The binder covers a surface of a Sphingobium universal stress protein made up of an exposed strand, the helices beside it and the loops near both ends of the chain. Backbone groups along the strand offer hydrogen bonds, and hydrophobic and charged side chains lie around them.

The target's sequence is: MTFATILVAIDINDPEHSRSALEAARSLKASQAAATKIHILYVRYYLPVRYAELLSGDFDTQETEEARRRIHDWKIEYGLEDANFVTRRGAVRDEVFEEARRSGADLIIIGSHQPSLSSRMLGSNASAIVRNSPISVLIAREKAAA

The starting design is a 76-residue minibinder: MLIRAEKIEEEGLIWYFKFYKLPNGKYRLELEEEDGELDAVLLYDVSGLSEEEAIEFAKEAIKELFKILKNFTKRR

Computed backbone of the complex, before any changes:
């Protein structure tokens, strides 16, 4: 019934899905009498090693700082200023499950751009998380534009 | 193993529930709100309950979840 630690998986390059997940996290946190820890995770995709060698030495720092600036604004917008934020490079499913384990999360919230759907109509990352998650998953969707 | 599938209509809301019993003794609840903004997959361990008791527990938990989320999405 009550979720003590919630992991919200977002993608700063997909704001509609990210906002839906953050809104659900706000609603659950606000509804619970007990303190709720919110962890926000953004997984950056793998870079092929060849391309990583061509980038400047501060590329990851710049990418991380941009993510922190965007997340700072979203935390304020959704009343989640106390939420922990991490960003990691890797495969989305693996990093989501690893961070859920590290944080002790008992719920994962992910967004979906698709209308109300079975798992086969979700994006590939969301579907993989739903099918394989060791903990409960909430999928927050936005209605399709009219 | 799917053990129950139900369509619930209540106060103008429609939900689709699927209840699975897993090999590890846990239950998996999949639900979809027909025209809403939420789906959920809930995993819970209710060892010691009958299948009917576990299904009833899951139904009550999801009713509370949706009531909470619907109420807060309308705040100003």
């Amino acid at each position: 019934m009550t979720f003590a630690t919630i992991l919200v998986a977002i993608d700063i390059n997909d704001p509609e899905h990210s906002r839906s997940a953050l809104e659900a996290a706000r609603s659950l946190k606000a509804s619970q009498a007990a303190a709720t820890k919110i962890h926000i995770l953004y997984v950056r995709y793998y870079l092929p090693v060849r391309y990583a060698e061509l980038l400047s030495g501060d590329f990851d720092t710049q990418e991380t700082e941009e993510a922190r600036r965007r997340i700072h604004d979203w935390k304020i917008e959704y009343g989640l200023e106390d939420a922990n934020f991490v960003t990691r490079r890797g495969a989305v499913r693996d990093e989501v499950f690893e961070e859920a384990r590290r944080s002790g999360a008992d719920l994962i919230i992910i967004g979906s751009h698709q209308p109300s759907l079975s798992s086969r109509m979700l994006g590939s990352n969301a579907s993989a998380i739903v099918r394989n998650s060791p903990i409960s998953v909430l999928i927050a969707r936005e209605k399709a534009a009219a | 193993m799917l053990i129950r599938a139900e369509k619930i209509e209540e106060e103008g809301l429609i939900w689709y529930f699927k209840f699975y019993k897993l090999p590890n003794g846990k239950y998996r609840l999949e639900l979809e709100e027909e025209d809403g903004e939420l789906d959920a997959v809930l995993l819970y361990d209710v060892s010691g309950l009958s299948e009917e008791e576990a299904i009833e527990f899951a139904k009550e938990a999801i009713k509370e979840l949706f009531k909470i989320l619907k109420n807060f999405t309308k705040r100003r």

All structures are computed, and every change in binding comes from a model's assessment of a predicted interface, with nothing measured.

At the start, the binder's fourth strand pairs with the target's strand: binder D39 and V41 make backbone hydrogen bonds with target I139 and V137. Binder I68, L69 and F72 rest against the target helix carrying S27, L28 and S31. Each mutant is made from the running best and compared with it.

What happens when G36E puts a glutamate in the binder loop leading into the fourth strand? The calculation strongly disfavors it. G36 only grazes the target's R141, and although an acid might seem a natural partner for that arginine, the mutant has no reliable predicted pose. Glycine allows backbone angles that other residues find costly, so the loop may depend on that freedom.

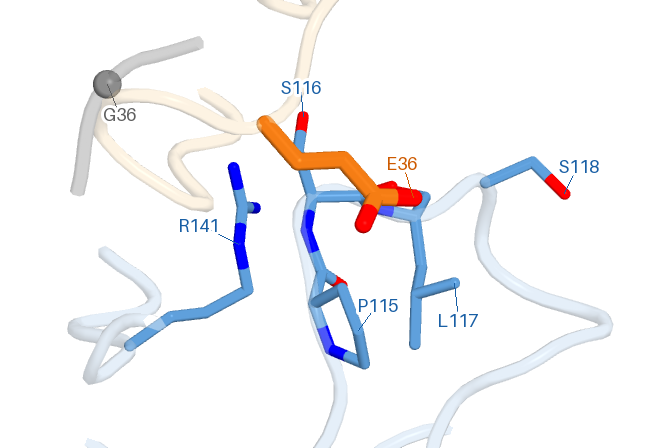
G36E is overlaid on the earlier design's pose near target S116, L117 and R141, with the old side chain in gray, the new one in orange and target residues in blue. The close-ups each come from a single predicted structure, whose polar contacts are dashed; the discussion ignores those that don't recur across predictions.

Can the binder's fourth strand take a small polar residue, as in L42N? This mutation is disfavored by a wide margin. L42 has only marginal contact with target S136, yet with asparagine the model cannot place the binder with confidence. Asparagine is less hydrophobic than leucine and a poor strand former, and either property could matter more than that faint contact.

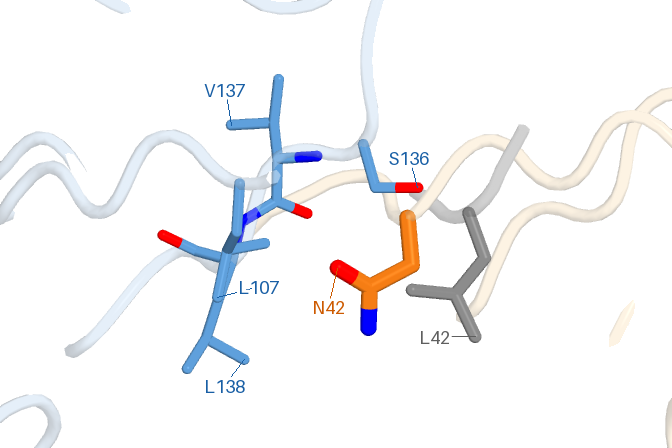
L42N is laid onto the earlier design's pose beside target L107, S136, V137 and L138.

How does R28Y, in the binder's third strand, fare? It is heavily disfavored. R28 donates a hydrogen bond to the backbone of target V130, and no trustworthy pose emerges for the tyrosine mutant. A rigid ring probably cannot reproduce the reach of the long, flexible arginine in this arrangement.

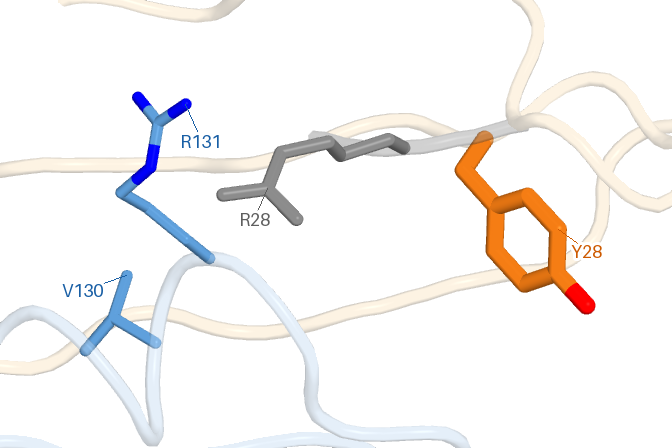
R28Y is superimposed on the earlier design's pose next to target V130 and R131.

What if L69G removes a side chain just past the binder's helix? The calculation is essentially indifferent, and the running best stays. L69 lies against target L28 and L138, whereas glycine keeps no consistent contact with the target. Losing hydrophobic packing would usually cost something, and the contacts do not explain why it costs so little here.

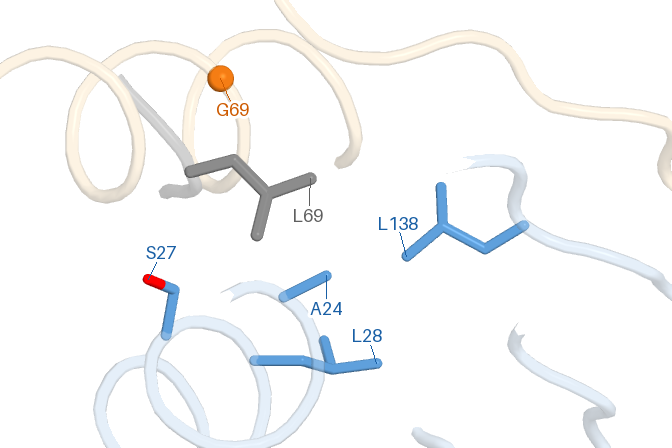
L69G is shown with target A24, S27, L28 and L138.

Would an aromatic residue suit binder position 42, as in L42Y? The calculation comes down firmly against it. Leucine's light touch on target S136 gives way to a complex with no dependable pose. Tyrosine generally suits strands, so the trouble may be its bulk or its polar hydroxyl.

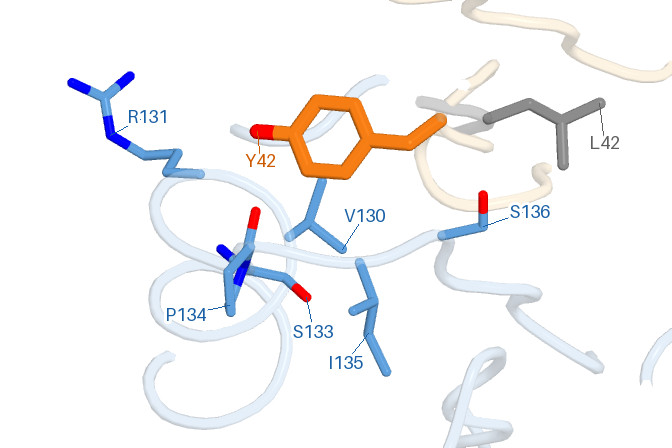
L42Y is overlaid on the earlier design's pose near target V130, R131, P134 and S136.

What does L38K do, just ahead of the binder's pairing strand? It is sharply disfavored. L38 sits at the fringe of the target stretch from L138 to R141, and the lysine mutant cannot be positioned reliably. One plausible reading is that a positive charge is unwelcome so near target R141, especially in place of a hydrophobic side chain.

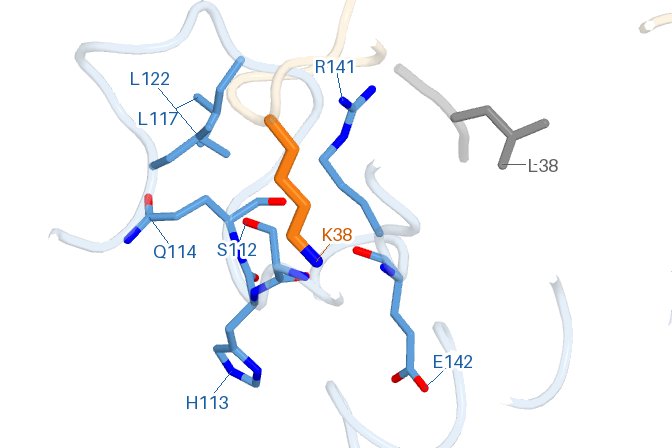
L38K is placed on the earlier design's pose among target H113, L117, L122, R141 and E142.

Is the conservative swap L42V tolerated in the binder's strand? It is disfavored, though less severely than asparagine or tyrosine. Where leucine brushes target S136, valine leaves the pose uncertain. Valine is hydrophobic and well suited to strands, which suggests that side-chain length or shape also counts here.

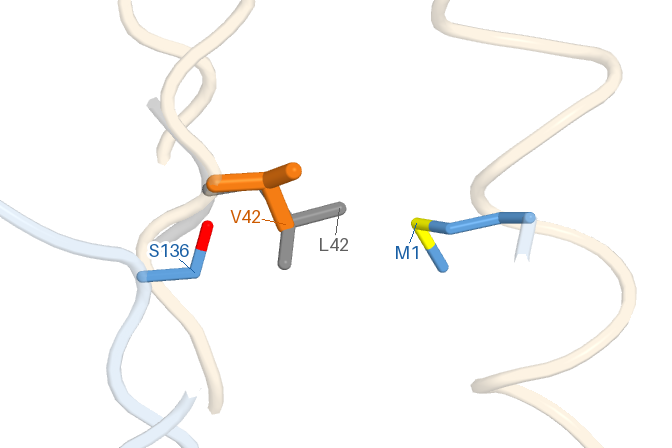
L42V is shown alongside target M1 and S136.

What about L43P, one step along the same strand? The calculation disfavors it. Binder L43 leans on target P134 and I135 and makes a backbone hydrogen bond to S136, while the proline mutant yields no convincing pose. Proline has no backbone NH and restricts the chain's angles, so it probably disturbs the strand pairing.

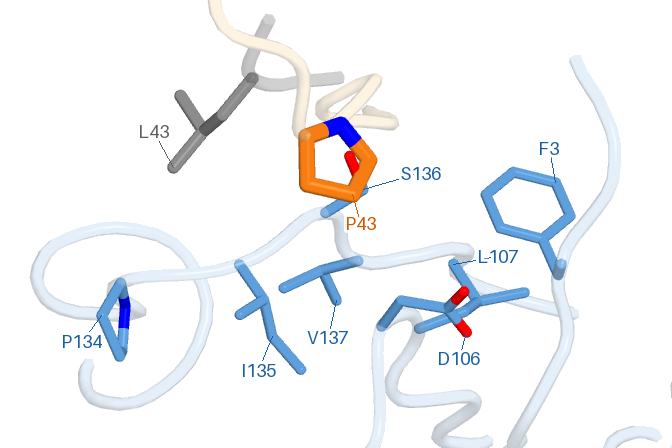
L43P is laid onto the earlier design's pose near target P134, I135, S136 and V137.

How does the same binder position respond to L43Y? This mutant is strongly favored by the calculation and becomes the running best. Y43 keeps leucine's packing on target P134 and I135 and its backbone bond to S136, and adds a hydrogen bond to the backbone of S133. Tyrosine seems to suit this target loop because its ring can cover the nonpolar surface while its hydroxyl reaches a polar group beyond.

The rest of the interface adjusts too. Binder E33 gains a salt bridge with target R141, binder L38 settles on target R131, and binder A40 meets target L138. Binder R28 loses its bond to target V130, so that bond is evidently not essential in this pose. The gain may owe something to this wider rearrangement.

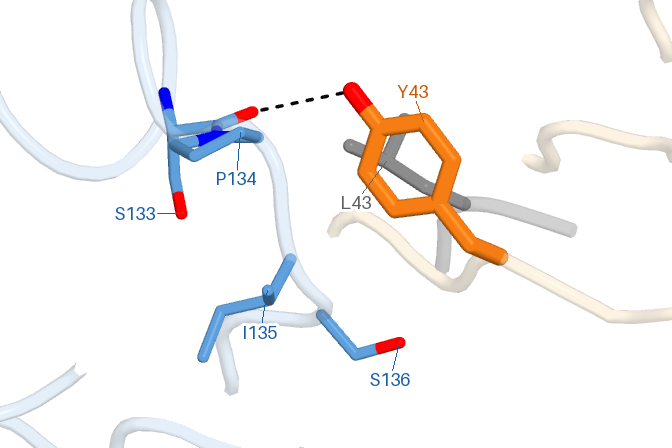
L43Y is shown with target S133, P134, I135 and S136.

Does G36E behave differently with Y43 now in the binder? It is again disfavored, though less steeply. G36 now skims target R131, and the glutamate finds no lasting partner on the target. Binder F72 picks up packing on target I139, but that does not rescue the mutant. Both results fit the idea that glycine serves the shape of the binder's loop.

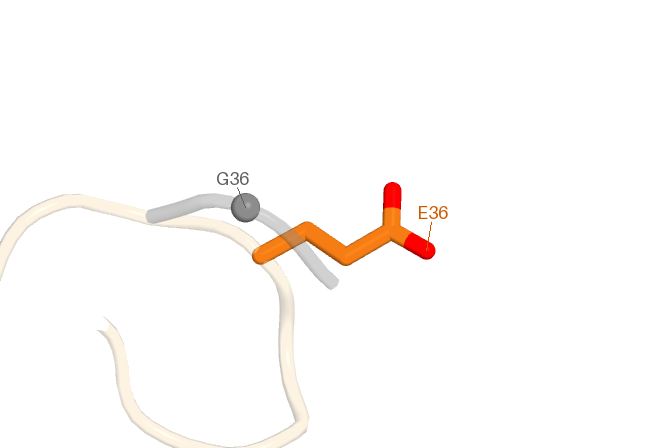
G36E is shown in close-up, with no target residue near enough to be drawn.

Could L42Q work, offering a polar side chain of roughly leucine's size? The calculation disfavors it heavily. In the running best, binder L42 rests on target M1, and with glutamine the model no longer settles on a pose. An amide is probably a poor substitute for hydrocarbon against methionine, in keeping with the earlier asparagine result.

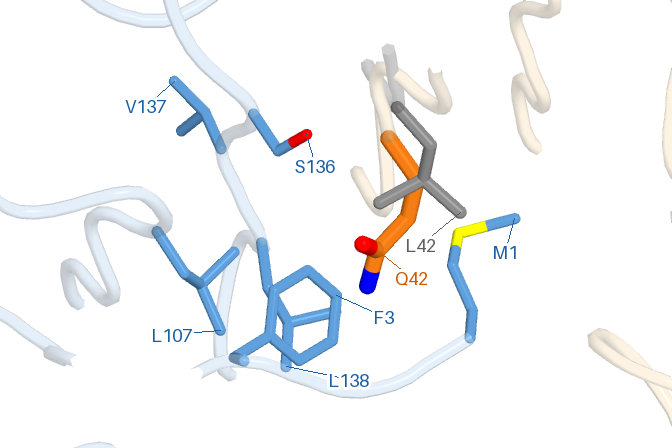
L42Q is superimposed on the earlier design's pose near target M1, F3, L107 and S136.

What follows from F72W, which enlarges a ring in the binder's C-terminal tail? The calculation favors it, and W72 joins Y43 in the running best. F72 by this stage lies against target E23. Tryptophan instead packs on target L138 and R141 and hydrogen bonds to the backbone of I139, while binder A40 gives up its contact with L138. The indole offers a broader face and an NH donor that phenylalanine lacks, which likely suits this mix of side-chain surface and exposed backbone.

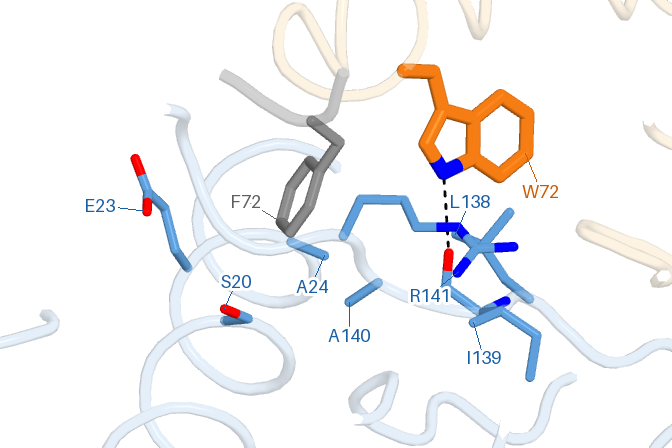
F72W is shown among target E23, A24, L138, I139 and R141.

Next door in the tail, what is the effect of N71L? It is disfavored by a large margin. Binder N71 hydrogen bonds to the backbone of target R141 and lies against R141 and K143, whereas leucine packs on target L138. Binder W72 then loses both its packing on L138 and its bond to I139, and the salt bridge from binder E33 to R141 disappears. The asparagine appears to anchor the tail, and leucine may compete with the tryptophan for the same hydrophobic spot.

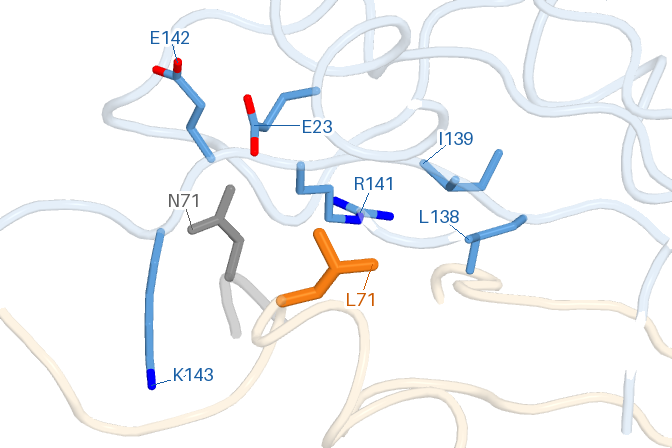
N71L is shown with target L138, I139, R141, E142 and K143.

How does L42F, a ring with no hydroxyl, sit in the binder's strand? The calculation rates it about level with the running best, so leucine stays. F42 keeps the contact with target M1 and extends to target F3. Binder A40 regains target L138, but binder E33 loses its salt bridge with target R141, and these changes may offset each other. The position can evidently hold a large nonpolar group. Tyrosine was tried before Y43 and W72 were present, so its hydroxyl cannot be singled out as the difference.

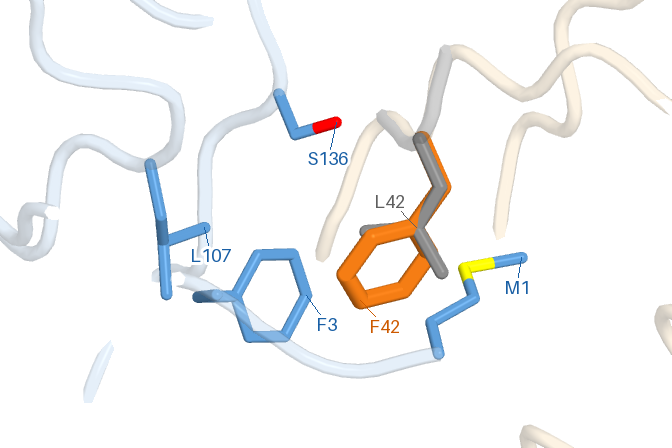
L42F is shown beside target M1, F3, L107 and S136.

What happens when D39Y trades a charge on the binder's pairing strand for a ring? The mutant is strongly disfavored. D39 makes a backbone hydrogen bond with target I139 and a salt bridge with target R141. Tyrosine retains the backbone bond and replaces the salt bridge with packing on R141, while binder W72 gains packing on I139. The ring may be a poor fit here, although the contacts alone do not account for so large a penalty.

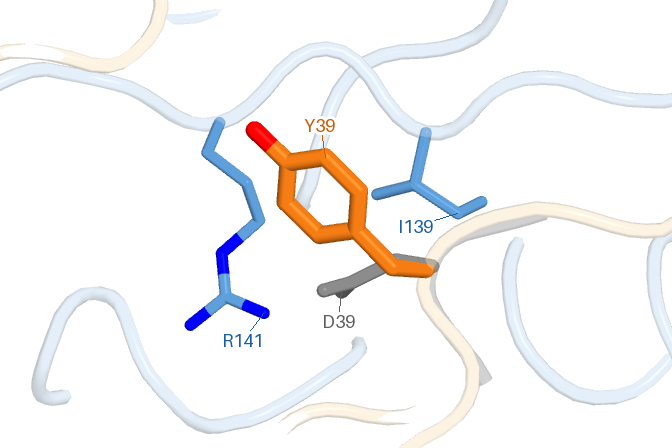
D39Y is shown with target I139 and R141.

And if that aspartate becomes leucine, in D39L? The calculation favors the change, making this mutant the running best. Binder L39 also keeps the backbone bond and gives up the salt bridge, but it packs on target I139 as well as R141. Losing the charge therefore cannot by itself explain the tyrosine result. Leucine probably fits well against both the isoleucine and the hydrocarbon stem of the arginine, whose charge still has a partner in binder E33.

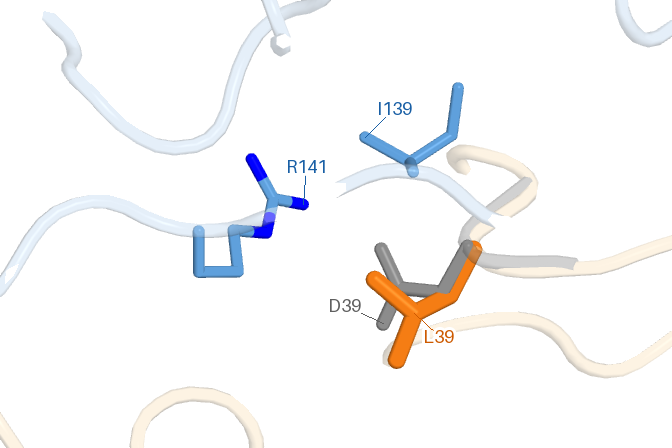
D39L is shown next to target I139 and R141.

The best design overall carries L43Y/F72W/D39L. It is strongly favored over the start by the calculation, and its interface is predicted with confidence.

Its sequence is: MLIRAEKIEEEGLIWYFKFYKLPNGKYRLELEEEDGELLAVLYYDVSGLSEEEAIEFAKEAIKELFKILKNWTKRR

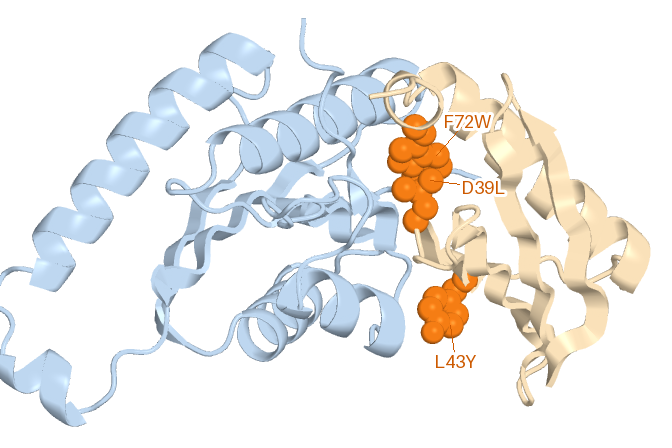
The whole final complex is shown with the target in pale blue, the binder in pale orange and the side chains that differ from the start as orange spheres.

For this target, the predictions favor a binder that pairs a strand with target S136, V137 and I139, here through the backbone of binder positions 43, 41 and 39. Along that strand they prefer tyrosine at 43, to cover target P134 and I135 and reach the backbone of S133, and leucine at 39, against target I139 and R141. Binder position 42, beside target M1, does best with a sizeable nonpolar residue, leucine or phenylalanine.

In the binder's tail, the predictions favor tryptophan at 72 and asparagine at 71, which bond to the backbone of target I139 and R141 respectively. The modelled interface also has binder L38 on target V130 and R131, binder I68 on the helix around target L28, and binder E33 pairing with target R120 and R141. Binder position 69 appears to matter little, at least in the starting design.

The substitutions to avoid, by these predictions, are proline at binder position 43, tyrosine at 28 or 39, glutamate at 36, lysine at 38, leucine at 71, and polar or shorter side chains at 42. Several of these replace residues that hardly meet the target, so light contact is no assurance that a position is free to change.